# Pairing a small binder with the edge of a Hint domain

## The target and its site

The target is a Hedgehog/Intein (Hint) domain-containing protein from Roseobacteraceae, and the sequence used here may be only one domain of it. Hint domains are best known from inteins and Hedgehog proteins, where they drive self-processing of the protein chain.

The binder is a 77-residue minibinder. Every structure and every outcome below is computed, not measured, so real binding could turn out differently.

Target sequence: MLQTIDDDQLLENVMMKLDSSEVATKRPRPQRDALSWTLPGFVAGARVATSFGNLPIEALRLRDPVRTISGDYLPVKWIDKIQLDTKFLSLHPEANPIFIPQGSLAPMAPNSDILVSPVQNLKLPKHTSGTPAISAQSIVGRGNIARKSQQNLTYYLFHCGEDTSISIDGLWFEILHK

Starting binder sequence: MEVEVRVKFDSDGNKFIKVIRPEDEQERTTIINNGDVNAERVGNKIVISSPLSSEEIPDDDADEDGWYTVELEVPDD

Backbone model:
Amino acid sequence: MLQTIDDDQLLENVMMKLDSSEVATKRPRPQRDALSWTLPGFVAGARVATSFGNLPIEALRLRDPVRTISGDYLPVKWIDKIQLDTKFLSLHPEANPIFIPQGSLAPMAPNSDILVSPVQNLKLPKHTSGTPAISAQSIVGRGNIARKSQQNLTYYLFHCGEDTSISIDGLWFEILHK
Amino acid sequence: MEVEVRVKFDSDGNKFIKVIRPEDEQERTTIINNGDVNAERVGNKIVISSPLSSEEIPDDDADEDGWYTVELEVPDD
């Protein structure tokens, strides 16, 4: 059974990427130009394409068959909800989600407003044949795409037991098994 | 329902709370500081609470990695 996550490793992953940081403290302060938030995910209301139709991500359950970019369906194998309070978000504003308005990347894409983790990777529509997925924060500044401050925040994240891409509101998002 | 709750405090005062369903350990909730389950130090105890119940554990009863573990009643999803 591979469902056990090392709790100490989770804490390290949540708070800091170690790459390119020159600050060697036990818990680095938020860095204006460096990522300290590392977990992907989606805020409630994002709709996941499944064999049952488009489900809100907060309603996704283990074993639900999620539509993948290959055209196959894969069952949900793991779900985590990450709840962040006002205190954490005031100290770590970089954890706030990226707002991607309806239609901001292509006609009908996304087909409704969504909020996603800044490190959530996605594939841009139609223009990126062969191009790897890019992070949501890397597209801030296109149209009205922006980081949006929250008082409280829950990220929903899941995987299907293997790396894949899944459709949320008409966009393809990278879901990594790790 | 009854869940396992693990709590750890870091040196900056953050609380990390993991809520684990016993029948389905592949579905978890992680709470940083405050959320559906809360924890606080009260005297020489850690008080861990939900809307339905609370549990206390001595502040010296952490495991080797610093986690406090209790079973707690929480609302059904």

The site on the target combines a strand, K77 to L84, with the loop from D33 to L39, and F88, L62 and H92 lie close by. Much of it is greasy (L35, W37, L39, I79, I82, L84, F88), with charged residues such as D33, D80 and K81 in between. In the starting model, the binder's third strand runs alongside the target strand, and backbone hydrogen bonds link the binder's Q26, R28, T30 and I32 to the target's I79, K81 and Q83. The binder's F16, on strand 2, sits against the target's M15.

Each mutant below is compared with the parent sequence, meaning the best design up to that point.

## The pairing strand and the L39 side

The first mutant carries E27→G. E27 opens the binder's strand 3, where its side chain lies against the target's L62 and I79. The mutant is predicted to weaken binding, so the starting design remains the parent. G27 keeps only a marginal contact with I79, and the pose shifts, with the binder's E25 now forming a salt bridge to the target's R61. Glycine has no side chain to cover L62 and I79, which probably accounts for part of the loss.

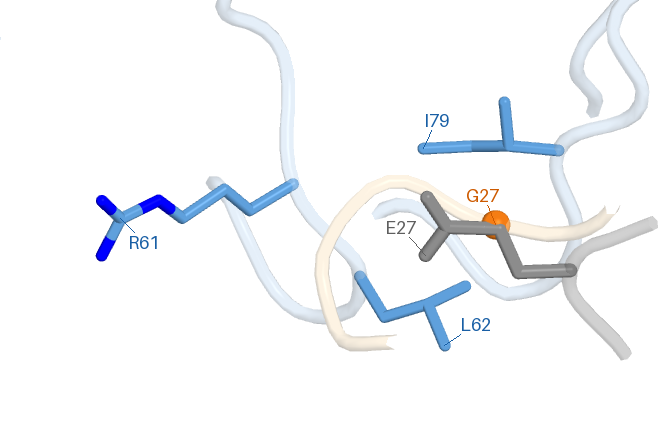
E27→G near the target's R61, L62 and I79, with the old side chain in gray, the new one in orange and target residues in blue. Only one of the repeated predictions is pictured each time, with dashes for its possible hydrogen bonds; only those that persist from model to model count as bonds in the text.

The next mutant makes two changes, K18→W and I31→Y. K18, on strand 2, has no steady contact with the target, while I31, on strand 3, rests against the target's Q83. Together they are expected to make a much stronger binder, and the double mutant becomes the parent sequence. W18 now covers the target's L39, and Y31 stays on Q83. The pose also shifts, bringing the binder's K8, D10 and F16 onto the target's L35. A large aromatic ring suits a leucine better than a lysine does, but the two changes came together and the gain can't be divided between them.

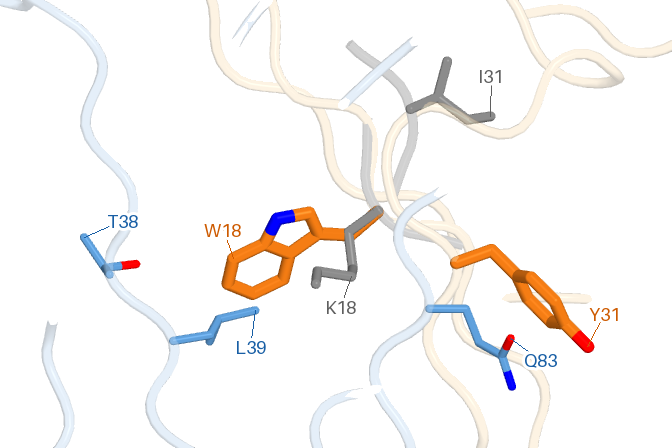
K18→W and I31→Y near the target's T38, L39 and Q83, with the old binder laid onto the new pose.

## The greasy pocket and the strand beside it

In the new parent, F16 touches the target's L35, S36, F88 and H92. The change here is F16→I. Binding is predicted to stay about level, and the parent sequence is kept. I16 still reaches L35 and F88 but gives up S36 and H92, and the salt bridge between the binder's E27 and the target's K81 disappears. Isoleucine is smaller but still greasy, which may be enough for this pocket.

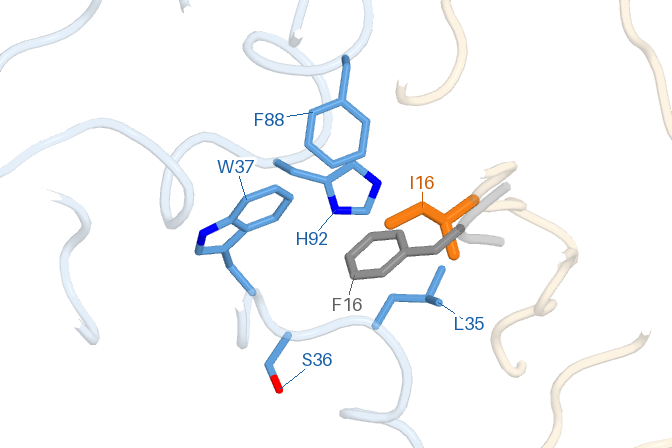
F16→I near the target's L35, S36, W37, F88 and H92.

R28→H comes next. On strand 3, R28 lies against the target's W78 and D80, forms a salt bridge with D80, and shares backbone hydrogen bonds with I79 and K81. The mutant is expected to be a far weaker binder, and the parent stands. H28 keeps the backbone bonds and still touches W78 and D80, but the salt bridge is gone. The pose moves as well, taking the binder's K8, D10 and F16 off L35. Histidine is shorter and mostly uncharged, so it is probably a poor partner for the acidic D80.

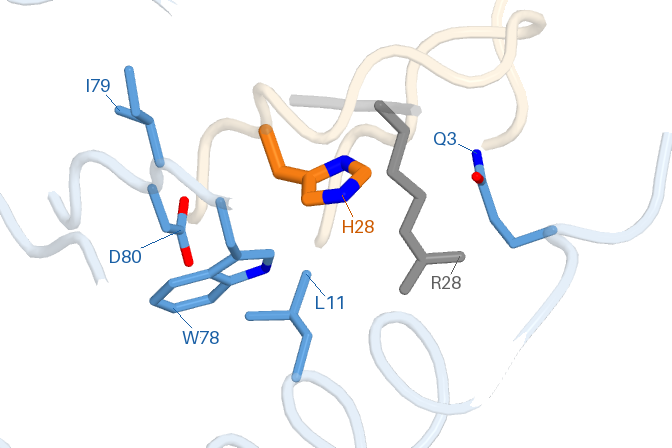
R28→H near the target's Q3, L11, W78, I79 and D80, with the old binder laid onto the new pose.

T30→S is a small change in the middle of the same strand. T30 hydrogen-bonds to the target's D80 through both backbone and side chain, and its backbone also pairs with K81 and Q83. The mutant is predicted to weaken binding severely and is not carried forward. The model no longer places the binder with any confidence, so there are no new contacts to compare. Serine keeps the hydroxyl and loses only a methyl group, and the contacts alone don't explain so large a drop.

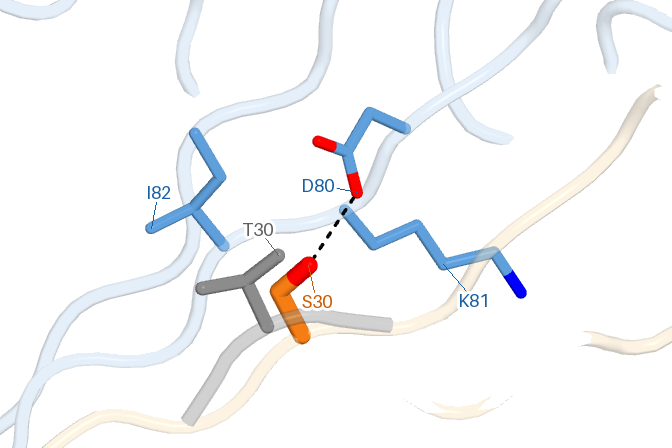
T30→S near the target's D80, K81 and I82.

Another mutant pairs N33→I with E55→K. N33 follows strand 3 and sits against the target's F88, while E55, on strand 6, has no steady contact with the target. This pair is expected to bind far more weakly, leaving the parent unchanged. Again the predicted placement is unreliable, so the contacts give no reason, and neither change can be singled out.

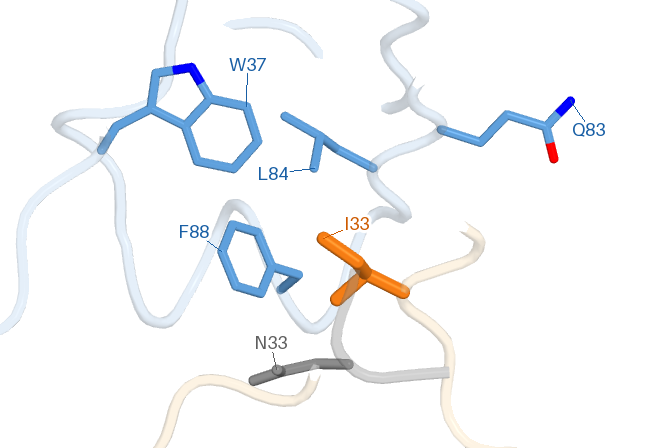
N33→I near the target's W37, Q83, L84 and F88.

## The D33 to L39 loop

S11→R is made in the binder loop after strand 1, where S11 only grazes the target's D33. No clear change in binding is predicted, and the parent sequence stays in place. R11 makes no steady contact with the target, and the E27 salt bridge to K81 is lost. An arginine might have been expected to pair with the acidic D33, but in the model it doesn't.

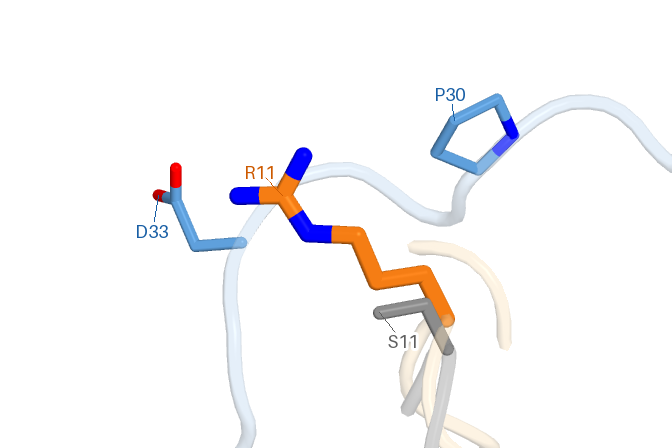
S11→R near the target's P30 and D33.

The following mutant combines D10→Y and I32→W. D10, on strand 1, touches the target's A34 and L35. I32, on strand 3, is buried among W37, I82, L84 and F88 and shares backbone hydrogen bonds with Q83. The mutant is predicted to be a much weaker binder, and the parent is retained. No trustworthy pose emerges. Tryptophan may simply be too big for the space I32 fills, though D10→Y could equally be to blame.

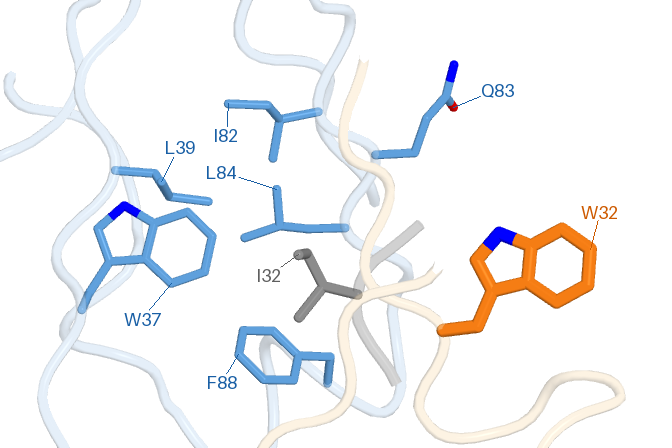
I32→W near the target's W37, L39, I82, Q83, L84 and F88, laid onto the earlier design's pose.

W18→Q returns to the tryptophan that covers L39. It is predicted to weaken binding, so W18 stays in the parent sequence. Q18 touches the target's L11 instead, the pose shifts, and the binder's K8, D10 and F16 all leave L35. A new salt bridge from the binder's R6 to the target's D8 doesn't make up for this. Glutamine is polar and has no ring, so it likely covers L39 less well.

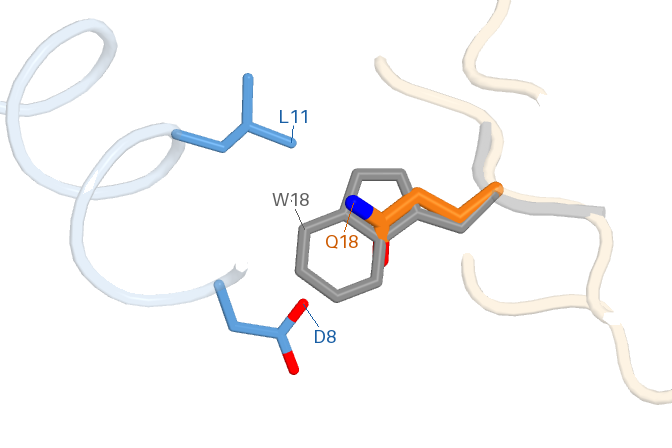
W18→Q near the target's D8 and L11, with the old binder laid onto the new pose.

D10→N changes D10 on its own, again starting from its contacts with A34 and L35. This mutant is expected to be a stronger binder and becomes the new parent sequence. N10 still touches L35 but no longer A34. Asparagine has nearly the same size as aspartate without the negative charge, which probably sits more easily near the acidic D33 and the greasy L35.

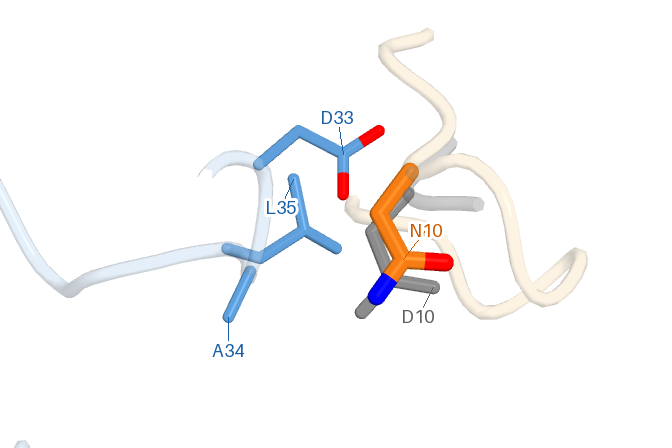
D10→N near the target's D33, A34 and L35.

F16→N puts a polar side chain where F16 meets L35, S36, F88 and H92. Binding is predicted to drop sharply, and the parent sequence keeps F16. N16 has only a faint contact with F88, and as the pose shifts, the binder's K8 and N10 lose L35. A small polar side chain is likely a poor filler for a greasy pocket.

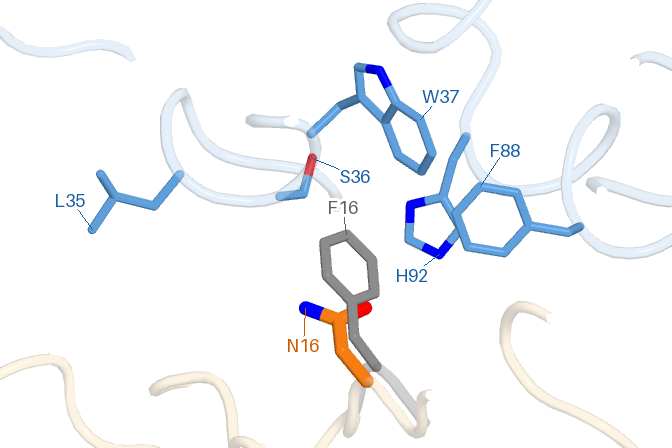
F16→N near the target's L35, S36, W37, F88 and H92.

## Around L62, the pocket again, and a position off the interface

Q26, just before strand 3, touches the target's L62 and K77, its side chain hydrogen-bonds to the backbone of K77, and its own backbone pairs with I79. The change is Q26→E. Binding is expected to be essentially unchanged, so the parent sequence carries on. E26 keeps L62 and the I79 pairing but loses K77, while the binder's N10 gains a hydrogen bond to the backbone of D33. That gain may offset the loss.

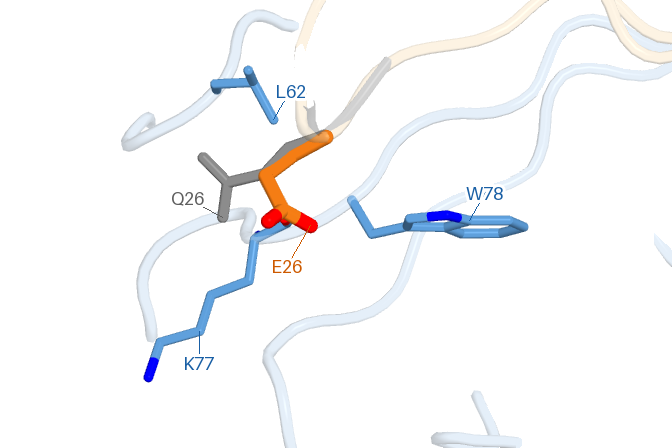
Q26→E near the target's L62, K77 and W78.

F16→Y keeps the aromatic ring of F16 and adds a hydroxyl. The mutant is predicted to bind far more weakly, and F16 stays. Y16 touches F88 but none of L35, S36 or H92, and the binder's K8 leaves L35 as the pose shifts. The added polar group probably fits badly in this greasy pocket.

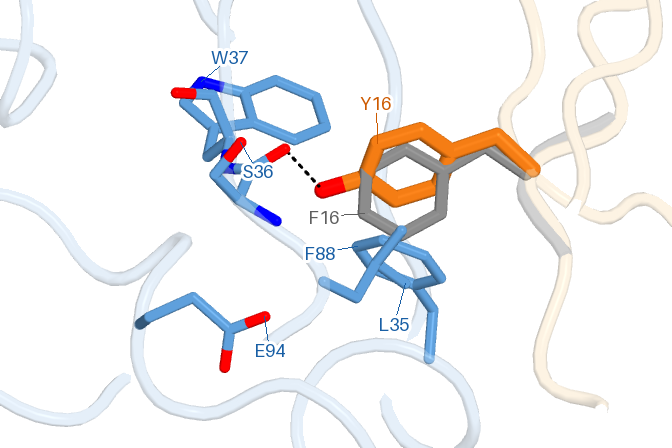
F16→Y near the target's L35, S36, W37, F88 and E94, with the old binder laid onto the new pose.

A further double mutant has E27→L and N33→W. In the parent, E27 lies against the target's I79 and forms a salt bridge with K81, and N33 rests on F88. The combination is expected to be a much weaker binder and is set aside. The model finds no reliable placement, so the cause stays open, and so does the share of each change.

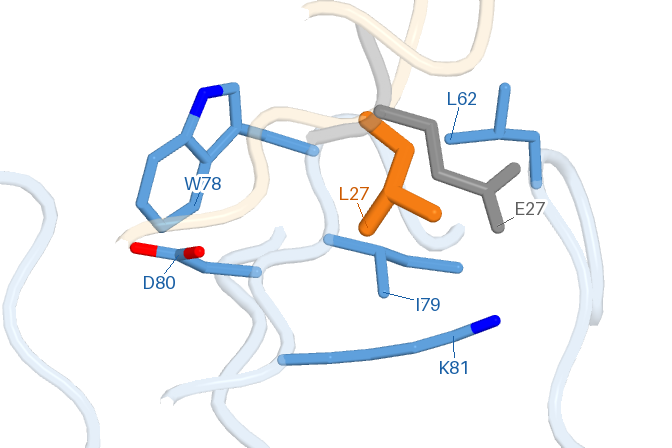
E27→L near the target's L62, W78, I79, D80 and K81, laid onto the earlier design's pose.

E23→D is made at the end of strand 2, where E23 has no steady contact with the target. Even so, the mutant is predicted to weaken binding greatly, and the parent is unchanged. D23 makes no steady contact either, but the pose shifts: the binder's K8, N10 and F16 come off L35, and W18 picks up L11. The direct contacts of residue 23 don't explain this.

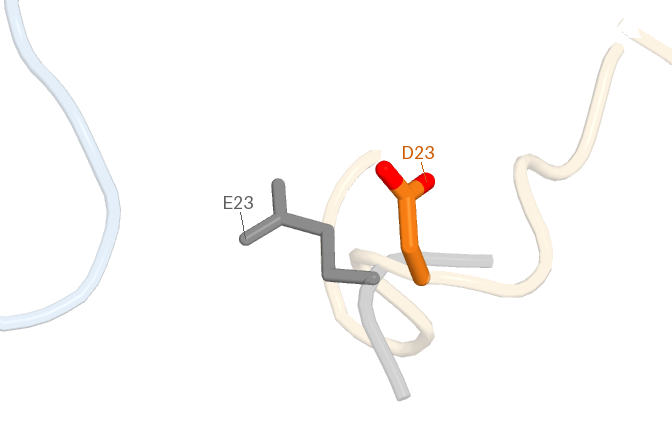
E23→D, with the old binder laid onto the new pose and no target residue close enough to be drawn.

E23→M swaps the same acid for a greasy side chain. This mutant too is expected to bind far more weakly, and E23 is kept. M23 has no steady contact with the target, and although the pose shifts, N10 gains a hydrogen bond to D33. Nothing in the contacts accounts for the loss.

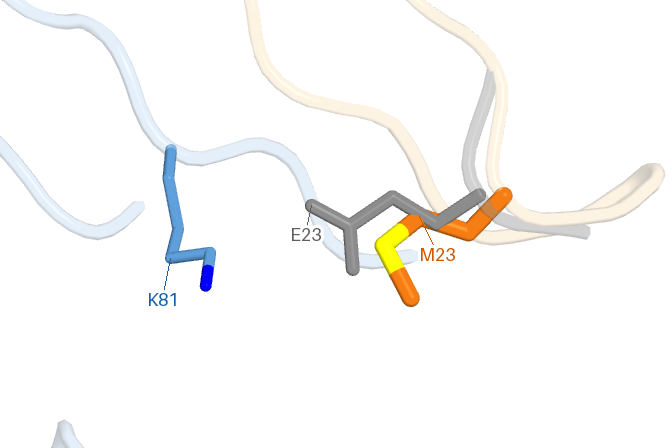
E23→M near the target's K81.

## Strand 1 against L35

F9→L is made on strand 1, where F9 has only a slight contact with the target's L35. The mutant is predicted to strengthen binding and becomes the parent sequence. L9 has the same slight contact as F9, so the interface gives no reason for the gain.

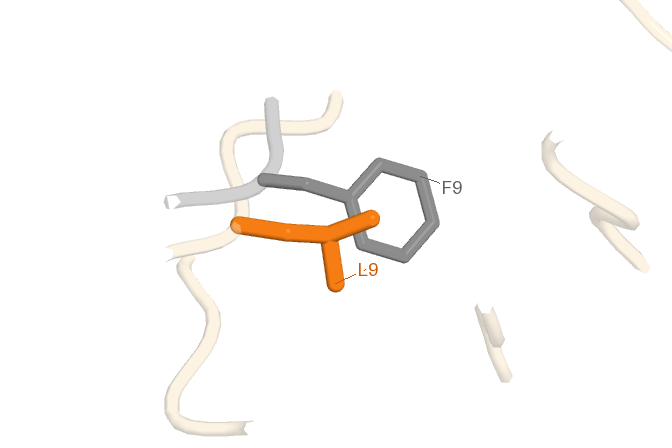
F9→L, with no target residue close enough to be drawn.

K8→E and I32→V are tried together. K8 touches L35, and I32 sits among W37, I82, L84 and F88 while its backbone pairs with Q83. Binding is predicted to weaken greatly, and the parent is not replaced. E8 still touches L35, and V32 keeps everything except I82. The backbone hydrogen bond from the binder's S11 to D33 is also lost. Valine is smaller, which fits the missing I82 contact, but K8→E reverses a charge at the same time, so the blame can't be assigned.

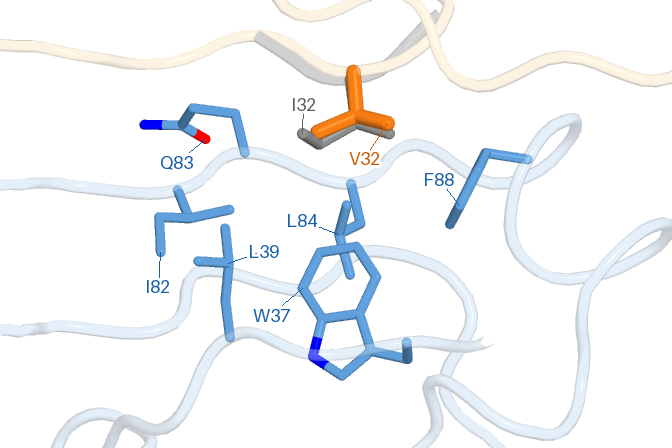
I32→V near the target's W37, L39, I82, Q83, L84 and F88.

The best design overall is therefore the one with F9→L, D10→N, K18→W and I31→Y, and it is predicted to bind far more strongly than the starting design.

Best binder sequence: MEVEVRVKLNSDGNKFIWVIRPEDEQERTTYINNGDVNAERVGNKIVISSPLSSEEIPDDDADEDGWYTVELEVPDD

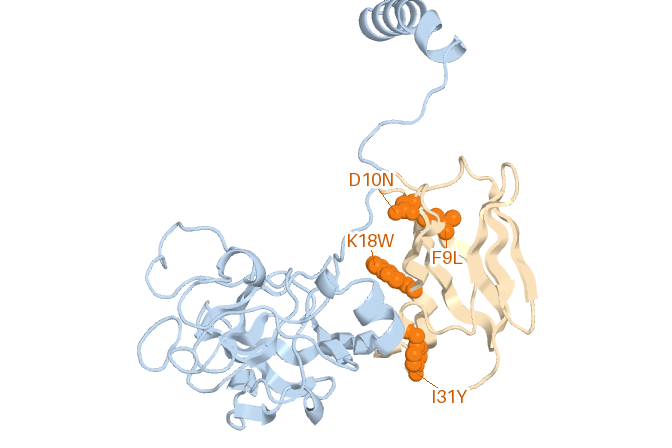
The whole final complex, with the target in pale blue, the binder in pale orange, and the side chains that differ from the start as orange spheres.

## What this target wants from a binder

The predictions favor a binder strand that pairs with the target's I79 to Q83, with greasy side chains on either side of it. Within that strand, R28 faces D80 and is best left as arginine, and T30 did not tolerate even serine. I32 fills the space between W37, I82, L84 and F88. Both a larger and a smaller residue there came with large predicted losses, but always alongside a second change, so keeping isoleucine is the cautious choice.

Position 16 needs a purely greasy side chain against L35 and F88. Phenylalanine and isoleucine score alike, while asparagine and tyrosine are predicted to be much worse. Position 18 favors tryptophan over L39 rather than glutamine. Y31 came in with W18, so its own value is unknown.

Near L35 and D33, a neutral asparagine at position 10 is preferred to aspartate. Leucine at position 9 also helps, for reasons the contacts don't show. E27 is better than glycine, though its salt bridge to K81 seems dispensable, since two mutants lost it with no clear cost. Positions 11 and 26 tolerated the single changes tried. N33 was changed only in pairs that did badly, so it is safest left alone.

What to avoid is polar groups in the greasy pocket, loss of the positive charge facing D80, and changes at E23, which seems to matter even though it has no steady contact with the target.